Target, the bacterial very short patch repair endonuclease: MRGNRSKHTKPEILLRKALWARGLRCRLHAKDLPGKPDIVFRRAWVVVFCDGDFWHGRDWEQRRAKLADGANPDYWINKIASNRERAVHQSQELEAAGWLVLRFWESELLADVEAIADGVARAVRLDRS

Starting design, a 68-residue minibinder: MSQAERNLVRLAERFGVEAEEIDRSPAAGVAVYRLSKKGKTVIHPLDLREPDSSALVAISRLYEEAER

In silico complex, binder last:
Amino acid sequence: MRGNRSKHTKPEILLRKALWARGLRCRLHAKDLPGKPDIVFRRAWVVVFCDGDFWHGRDWEQRRAKLADGANPDYWINKIASNRERAVHQSQELEAAGWLVLRFWESELLADVEAIADGVARAVRLDRS
Amino acid sequence: MSQAERNLVRLAERFGVEAEEIDRSPAAGVAVYRLSKKGKTVIHPLDLREPDSSALVAISRLYEEAER
């Protein structure tokens, strides 16, 4: 993993380009919001997170079992479990403040960014609740 | 209510889609929702453990079909 490129992941770039192609403009990496969402639509009150499958523990039961057989299992299991818990807390904070929080796995974005972008674009164009 | 359920409810509200839980399997980690708008209906099995894009995609497609 290259630490100097954490803010410009390939799947995030794919989603951003797909949203741009649909005529949407957004702020990137909002530092003033819980969790620093990767994409922000302030007028529509929508935030988007692009979660890494490994770092945020997609398929957690299976991933935890694999980490238990790897190097430094306690460290990695606790690290990823903490990332998962923090993401839930940050989503709850954003929801309580009135944001619509959309979270996507990077593998989902790679599989079909167009379907996700259609859904995001529609959510952004509808009135916020 | 799980994060997945709160996410589905908030999406349904944003899209003006009615969401009704019609079945639940705690052992499988699934709650089954009937999503409807303007007479169009979709049955959506919601993964309670891991929110993902499936709720957004299902609700967005239902919205599009209902607006045709």

The site combines target strand residues, including Leu100 and Phe104, with a helix carrying Gly119, Arg122, Ala123 and Leu126. The target's acidic Glu95 and Glu108 border this largely nonpolar surface, which the binder meets with two helices and a loop. All structures and outcomes here are computed predictions, not measurements.

## Mutant 1: Glu64Trp

Q: Binder Glu64, in the second helix, only grazes target Arg122. What is the effect of Glu64Trp on binding?

A: Very unfavourable: predicted binding suffers greatly. The indole rests against Arg122, while binder Ser60 loses its hydrogen bond to that arginine, perhaps a poor exchange. The starting sequence remains the working design.

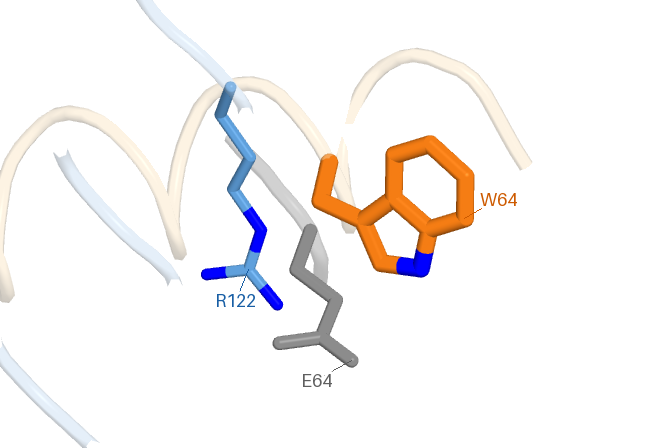
Glu64Trp beside target Arg122, with the old side chain gray, the new one orange and target residues blue. Each close-up shows one of several predicted models, with close polar atoms joined by dashes; the description keeps to bonds found in a majority of the models.

## Mutant 2: Asp52Tyr

Q: Binder Asp52, in the second helix, sits near the like charge of target Glu108. Does Asp52Tyr make a better or a worse binder?

A: A far worse one is predicted, with no reliable placement on the target. Any relief of repulsion may be outweighed by the ring's bulk.

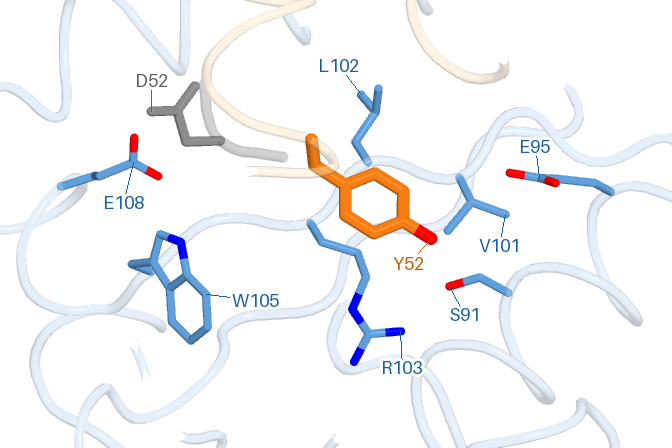
Asp52Tyr laid onto the working design's pose, near target Arg103, Trp105 and Glu108.

## Mutant 3: Arg14Ala, Asp52Glu, Leu56Val

Q: Binder Arg14, in the first helix, hydrogen-bonds to the target backbone at Ala44 and Ala123. In the second, Asp52 neighbours target Glu108 and Leu56 touches target Phe104 and Gly119. How do Arg14Ala, Asp52Glu and Leu56Val change affinity?

A: They are predicted to lower it sharply, leaving the binding pose uncertain. Two contacting side chains shrink while the negative charge stays, but no single mutation can be blamed.

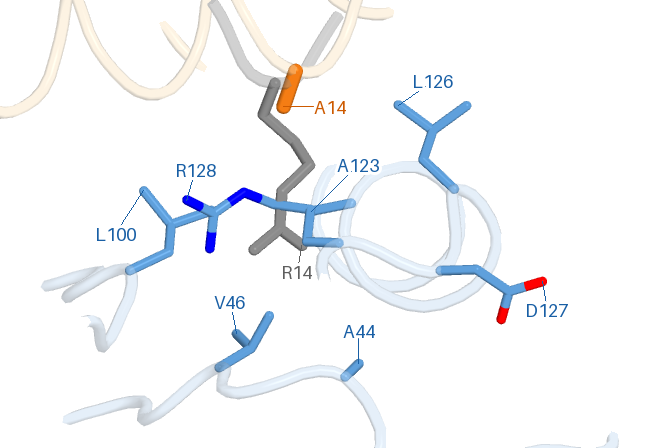
Arg14Ala among target Ala44, Leu100, Ala123 and Leu126.

## Mutant 4: Arg10Leu, Glu50Gln, Ser53Gln

Q: The binder's first-helix Arg10 touches target Glu95, loop Glu50 salt-bridges target Arg84, and second-helix Ser53 hydrogen-bonds to target Glu108. What effect do Arg10Leu, Glu50Gln and Ser53Gln have?

A: Unfavourable: modelled binding suffers. Leu10 still touches Glu95, Gln50 trades the salt bridge for hydrogen bonds to target Asp59, and Gln53 bonds to Glu108 only through its backbone. These polar losses may share responsibility.

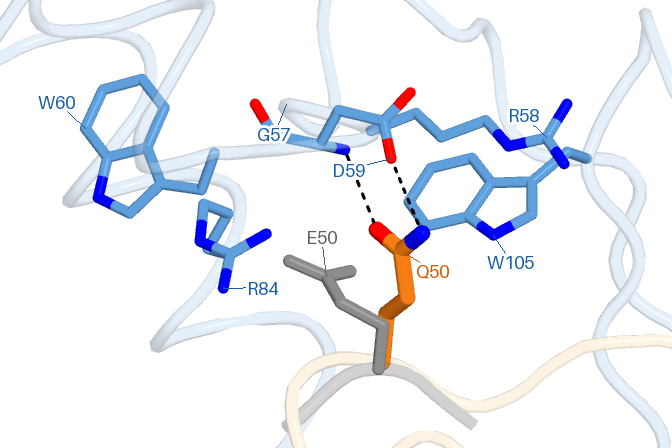
Glu50Gln near target Asp59, Arg84 and Trp105.

## Mutant 5: Pro51Gln

Q: Binder Pro51, in the loop before the second helix, scarcely reaches target Trp105. Is the binder better or worse with Pro51Gln?

A: Better, by prediction. Glutamine hydrogen-bonds to the target backbone at Arg84 and Val88 and touches target Ala87. Its amide offers bonds proline cannot, which may outweigh those lost between binder Ser53 and target Glu108. Pro51Gln joins the working design.

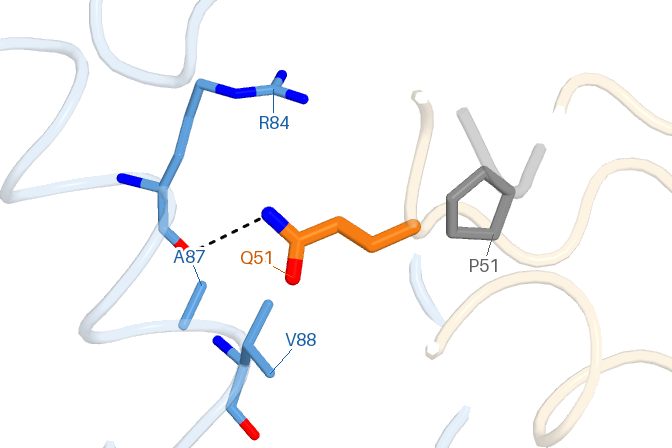
Pro51Gln with target Arg84, Ala87 and Val88.

## Mutant 6: Asp52Ala

Q: Binder Asp52 now hydrogen-bonds to target Trp105, still close to target Glu108. How does Asp52Ala change affinity?

A: It lowers the predicted affinity. Alanine settles against target Leu102 and Phe104 and forms a backbone-to-backbone hydrogen bond with target Arg103. In this setting, that apparently fails to repay the lost bonds to Trp105 and elsewhere.

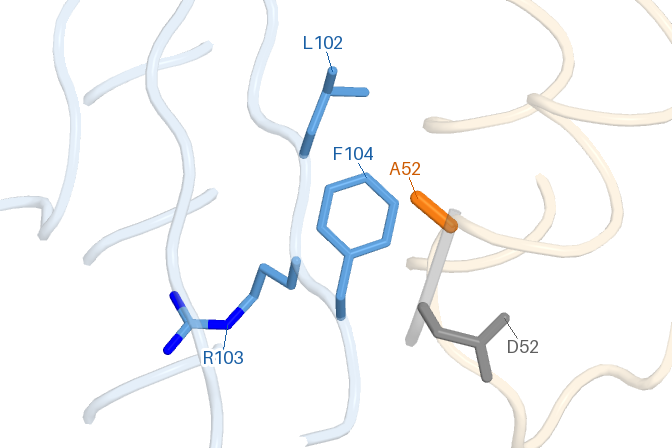
Asp52Ala with target Leu102, Arg103 and Phe104, the old binder laid onto the new pose.

## Mutant 7: Ser53Lys

Q: Binder Ser53 now touches target Leu102 and Phe104 and hydrogen-bonds to the backbone of target Arg103. How would you characterise Ser53Lys?

A: Strongly unfavourable: computed binding falls a long way. Lysine lies along target Phe104, Glu108 and Ile116 without forming a salt bridge. Losing the Arg103 bonds, along with binder Glu50's salt bridge to target Arg84, may contribute.

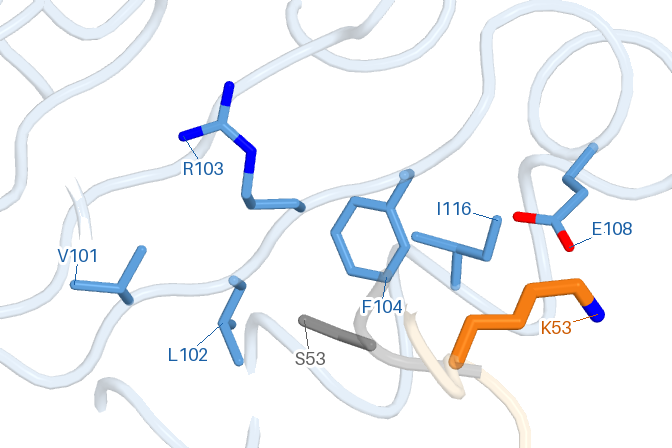
Ser53Lys near target Arg103, Phe104, Glu108 and Ile116.

## Mutant 8: Ser60Asn

Q: Binder Ser60, in the second helix, just brushes target Asp118, Gly119 and Arg122. Does Ser60Asn give a better or a worse binder?

A: Neither; predicted binding stays comparable. The longer amide reaches Gly119 and hydrogen-bonds to Arg122, but bonds to target Arg84 and Gln92 vanish, possibly cancelling the gain. The working design keeps serine.

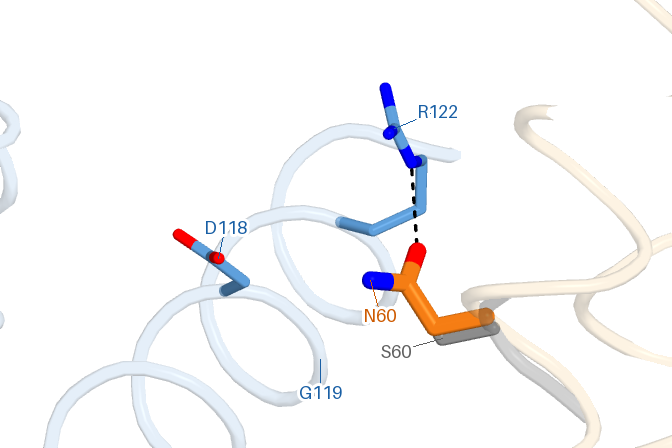
Ser60Asn facing target Asp118, Gly119 and Arg122.

## Mutant 9: Arg14Lys, Phe15Leu, Arg49Ile

Q: The binder's first-helix Arg14 and Phe15 both cover target Ala123 and Leu126, while the backbone of loop Arg49 bonds to target Arg84. What do Arg14Lys, Phe15Leu and Arg49Ile do to affinity?

A: A steep drop is predicted, and no dependable pose emerges. Removing the aromatic ring could loosen the packing, although these mutations cannot be judged separately.

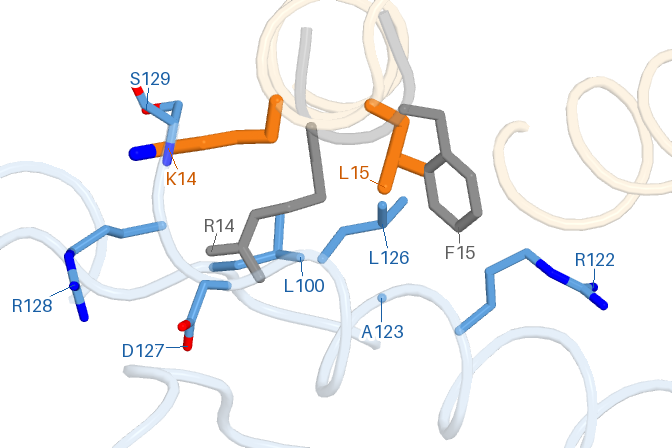
Arg14Lys and Phe15Leu laid onto the working design's pose, near target Arg122, Ala123 and Leu126.

## Mutant 10: Arg10Asn, Gln51Val, Leu56Asn

Q: Binder Arg10 touches target Glu95, Gln51 bonds to the target backbone, and Leu56 meets target Phe104, Gly119 and Val120. What is the effect of Arg10Asn, Gln51Val and Leu56Asn?

A: Highly unfavourable for predicted binding, with the binder's placement unresolved. Valine lacks glutamine's bonding amide, and Asn56 brings polarity to a greasy patch; either could contribute.

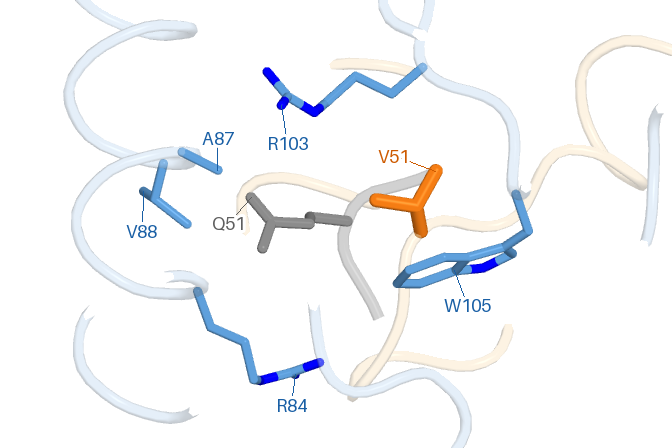
Gln51Val laid onto the working design's pose, near target Arg84, Ala87 and Val88.

## Mutant 11: Gln3Arg

Q: Binder Gln3, early in the first helix, hydrogen-bonds to target Gln92 and Glu95. Does Gln3Arg leave the binder better or worse?

A: Worse, according to the prediction. Arginine gives up those bonds, touches target Val88 and approaches the positive charge of target Arg103. Repulsion plausibly adds to the cost.

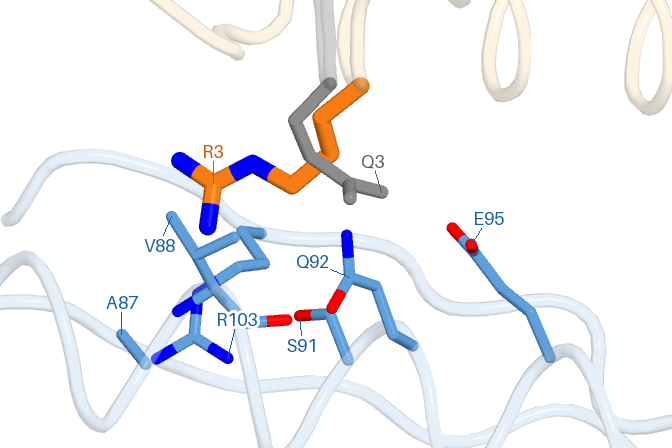
Gln3Arg among target Val88, Gln92, Glu95 and Arg103.

## Mutant 12: Leu56Phe

Q: Binder Leu56 nestles against target Phe104, Gly119 and Val120. How does Leu56Phe change affinity?

A: It is expected to lower it greatly. The ring keeps those neighbours and adds target Leu102, but the binder's first helix loses contacts with target Glu95 and Leu100. The extra bulk may shift the binder out of place.

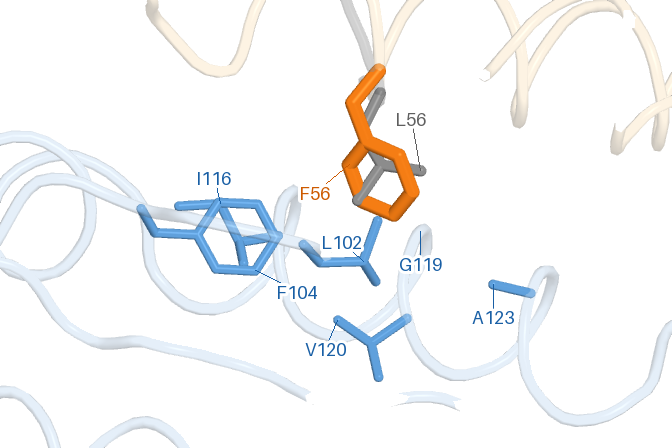
Leu56Phe against target Leu102, Phe104, Gly119 and Val120.

## Mutant 13: Arg14Ile

Q: Binder Arg14 lies across target Leu100 and Leu126 and bonds to the target backbone at Ala123 and Asp127. What effect does Arg14Ile have?

A: Neutral: predicted binding is about the same. Isoleucine touches only Leu126 and Asp127, but binder Arg10 now reaches Leu100 and salt-bridges Asp127, which may compensate. The working design retains Arg14.

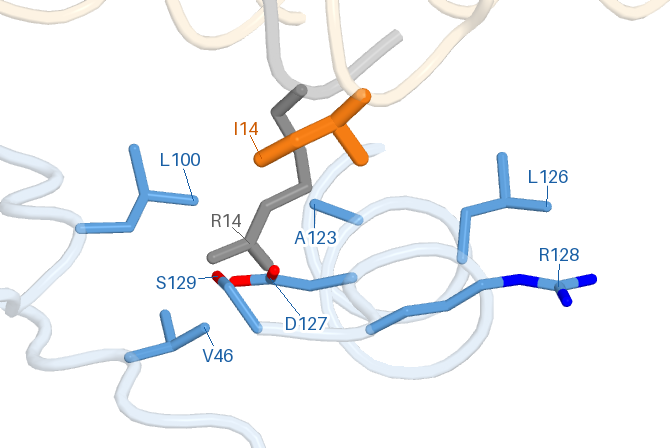
Arg14Ile beside target Leu100, Ala123, Leu126 and Asp127.

## Mutant 14: Phe15His

Q: Binder Phe15 rests on target Arg122, Ala123 and Leu126. Does Phe15His produce a better or a worse binder?

A: A much worse one in the prediction, which cannot place it reliably. The smaller, more polar ring probably covers this nonpolar stretch of helix poorly.

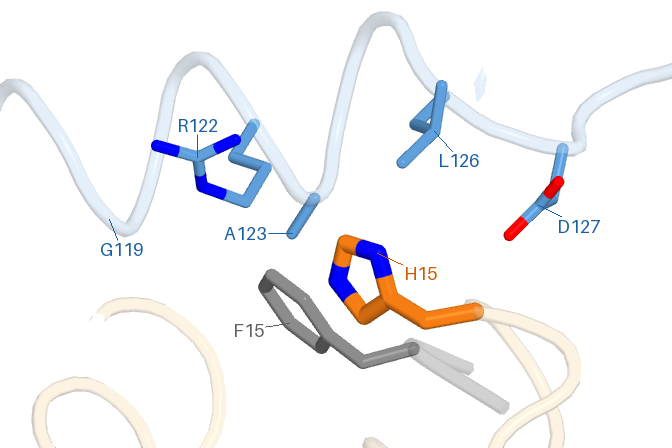
Phe15His near target Arg122, Ala123 and Leu126.

## Mutant 15: Leu11Ile, Arg14Leu, Glu50Lys

Q: The binder's first-helix Leu11 and Arg14 touch target Leu100, and its Glu50 salt-bridges target Arg84. How do Leu11Ile, Arg14Leu and Glu50Lys change affinity?

A: Computed affinity drops heavily. Ile11 moves to target Leu102, Leu14 lacks arginine's bonds to the target backbone, and Lys50 leaves Arg84 for target Glu108. The first helix also loses polar contacts with target Glu95, suggesting that the damage is spread out.

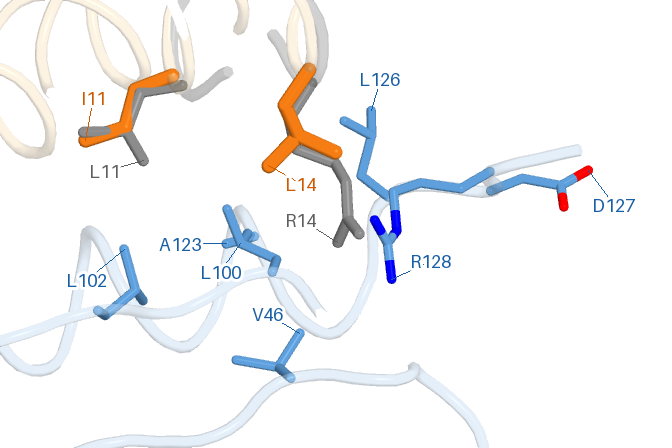
Arg14Leu and Leu11Ile with target Leu100, Leu102 and Leu126.

## Mutant 16: Asp52Ala, Ser53Lys, Ser60Asn

Q: Binder Asp52 bonds to target Trp105, Ser53 bonds to the backbone of target Arg103, and Ser60 skims target Arg122. What is the joint effect of Asp52Ala, Ser53Lys and Ser60Asn?

A: Favourable: predicted binding improves, and all three enter the working design. Ala52 touches target Leu102 and Phe104 and bonds to the Arg103 backbone. Lys53 lies along target Phe104, Glu108 and Ile116, and Asn60 hydrogen-bonds to Arg122.

Singly, these mutations come out worse, far worse and neutral, respectively. Perhaps Ala52 restores the backbone bond that Ser53Lys gives up. Each makes the same contacts alone, however, so contacts do not fully explain the gain.

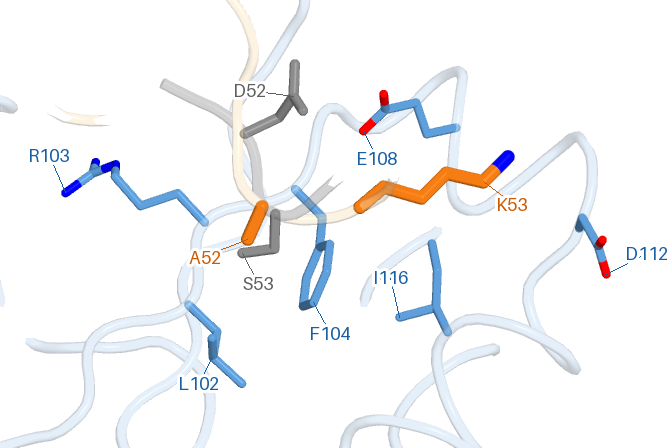
Ser53Lys and Asp52Ala with target Arg103, Phe104 and Glu108, the old binder laid onto the new pose.

## Mutant 17: Ala28Glu

Q: Binder Ala28 sits in a loop without lasting target contact. Is the binder better or worse with Ala28Glu?

A: Far worse, as modelled. Glutamate finds no steady partner either, yet binder Leu11 loses target Leu102 and binder Arg14 loses target Ala123. The effect seems indirect, and its cause is unclear.

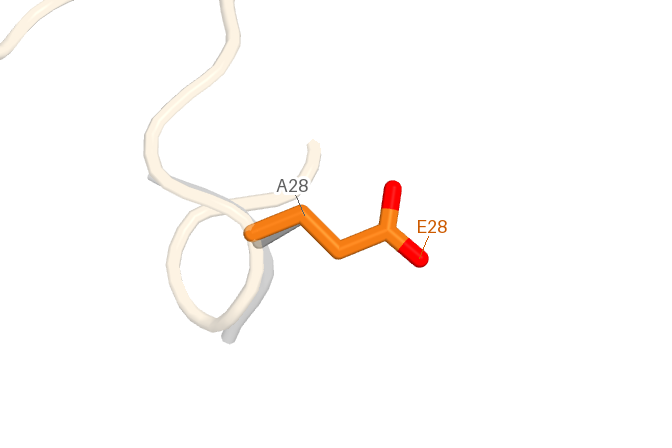
Ala28Glu, the old binder laid onto the new pose, with no target residue near enough to draw.

## Mutant 18: Lys37Arg

Q: Binder Lys37, in the second strand, has no consistent partner on the target. How does Lys37Arg change affinity?

A: It lowers predicted affinity greatly. Arginine keeps the charge and likewise makes no steady contact. Binder Arg6 loses its salt bridge to target Glu95, but nothing at the mutated position explains why.

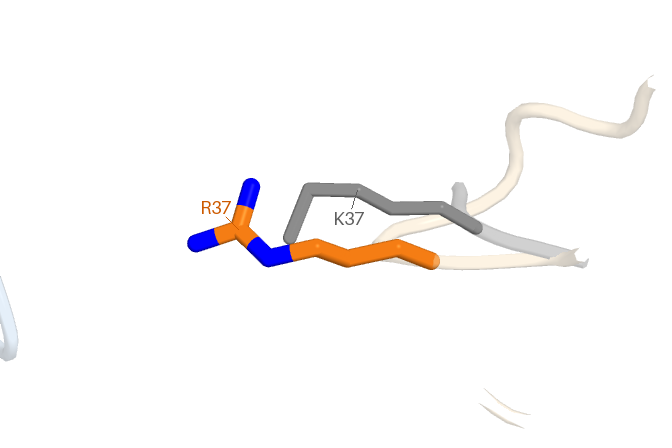
Lys37Arg, with no target residue close enough to show.

## Mutant 19: Leu56Ser

Q: Binder Leu56 presses against target Phe104 and Gly119. What is the effect of Leu56Ser?

A: Very unfavourable: predicted binding suffers badly, and no trustworthy pose remains. Small, polar serine probably leaves this hydrophobic space unfilled.

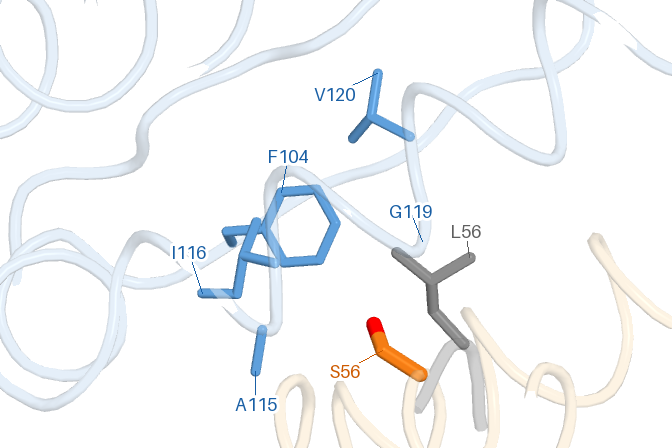
Leu56Ser near target Phe104, Gly119 and Val120.

## The resulting design

The best design is mutant 16, carrying Pro51Gln, Asp52Ala, Ser53Lys and Ser60Asn: MSQAERNLVRLAERFGVEAEEIDRSPAAGVAVYRLSKKGKTVIHPLDLREQAKSALVAINRLYEEAER

It is predicted to bind far better than the starting design, with a confidently modelled interface.

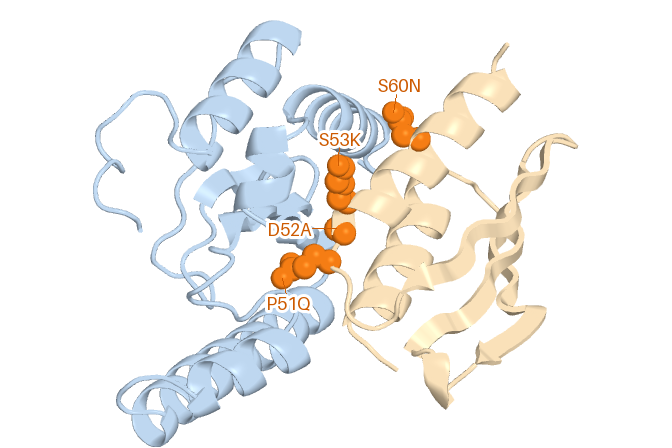
The whole final complex, target pale blue and binder pale orange, with side chains that differ from the start as orange spheres.

## What this target wants

The predictions favour a closely fitted hydrophobic centre. Binder position 56 suits leucine against target Phe104 and Gly119, with both phenylalanine and serine faring far worse. Position 15 prefers phenylalanine to histidine over target Ala123 and Leu126. Binder Arg14 makes broad contacts, yet isoleucine is tolerated there.

Around this centre, they favour glutamine at binder position 3 over arginine, and at position 51 over proline. In the final complex, binder Gln51 hydrogen-bonds to target Asp51, while binder Arg6 and Glu64 salt-bridge target Glu95 and Arg122, respectively. Small Ala52, long Lys53 and hydrogen-bonding Asn60 are favoured on the binder as a set, though none helps alone.

The predictions argue against large aromatics at binder positions 52, 56 and 64, against more polar side chains at 15 and 56, and against assuming that positions away from the interface, such as 28 and 37, are free to change.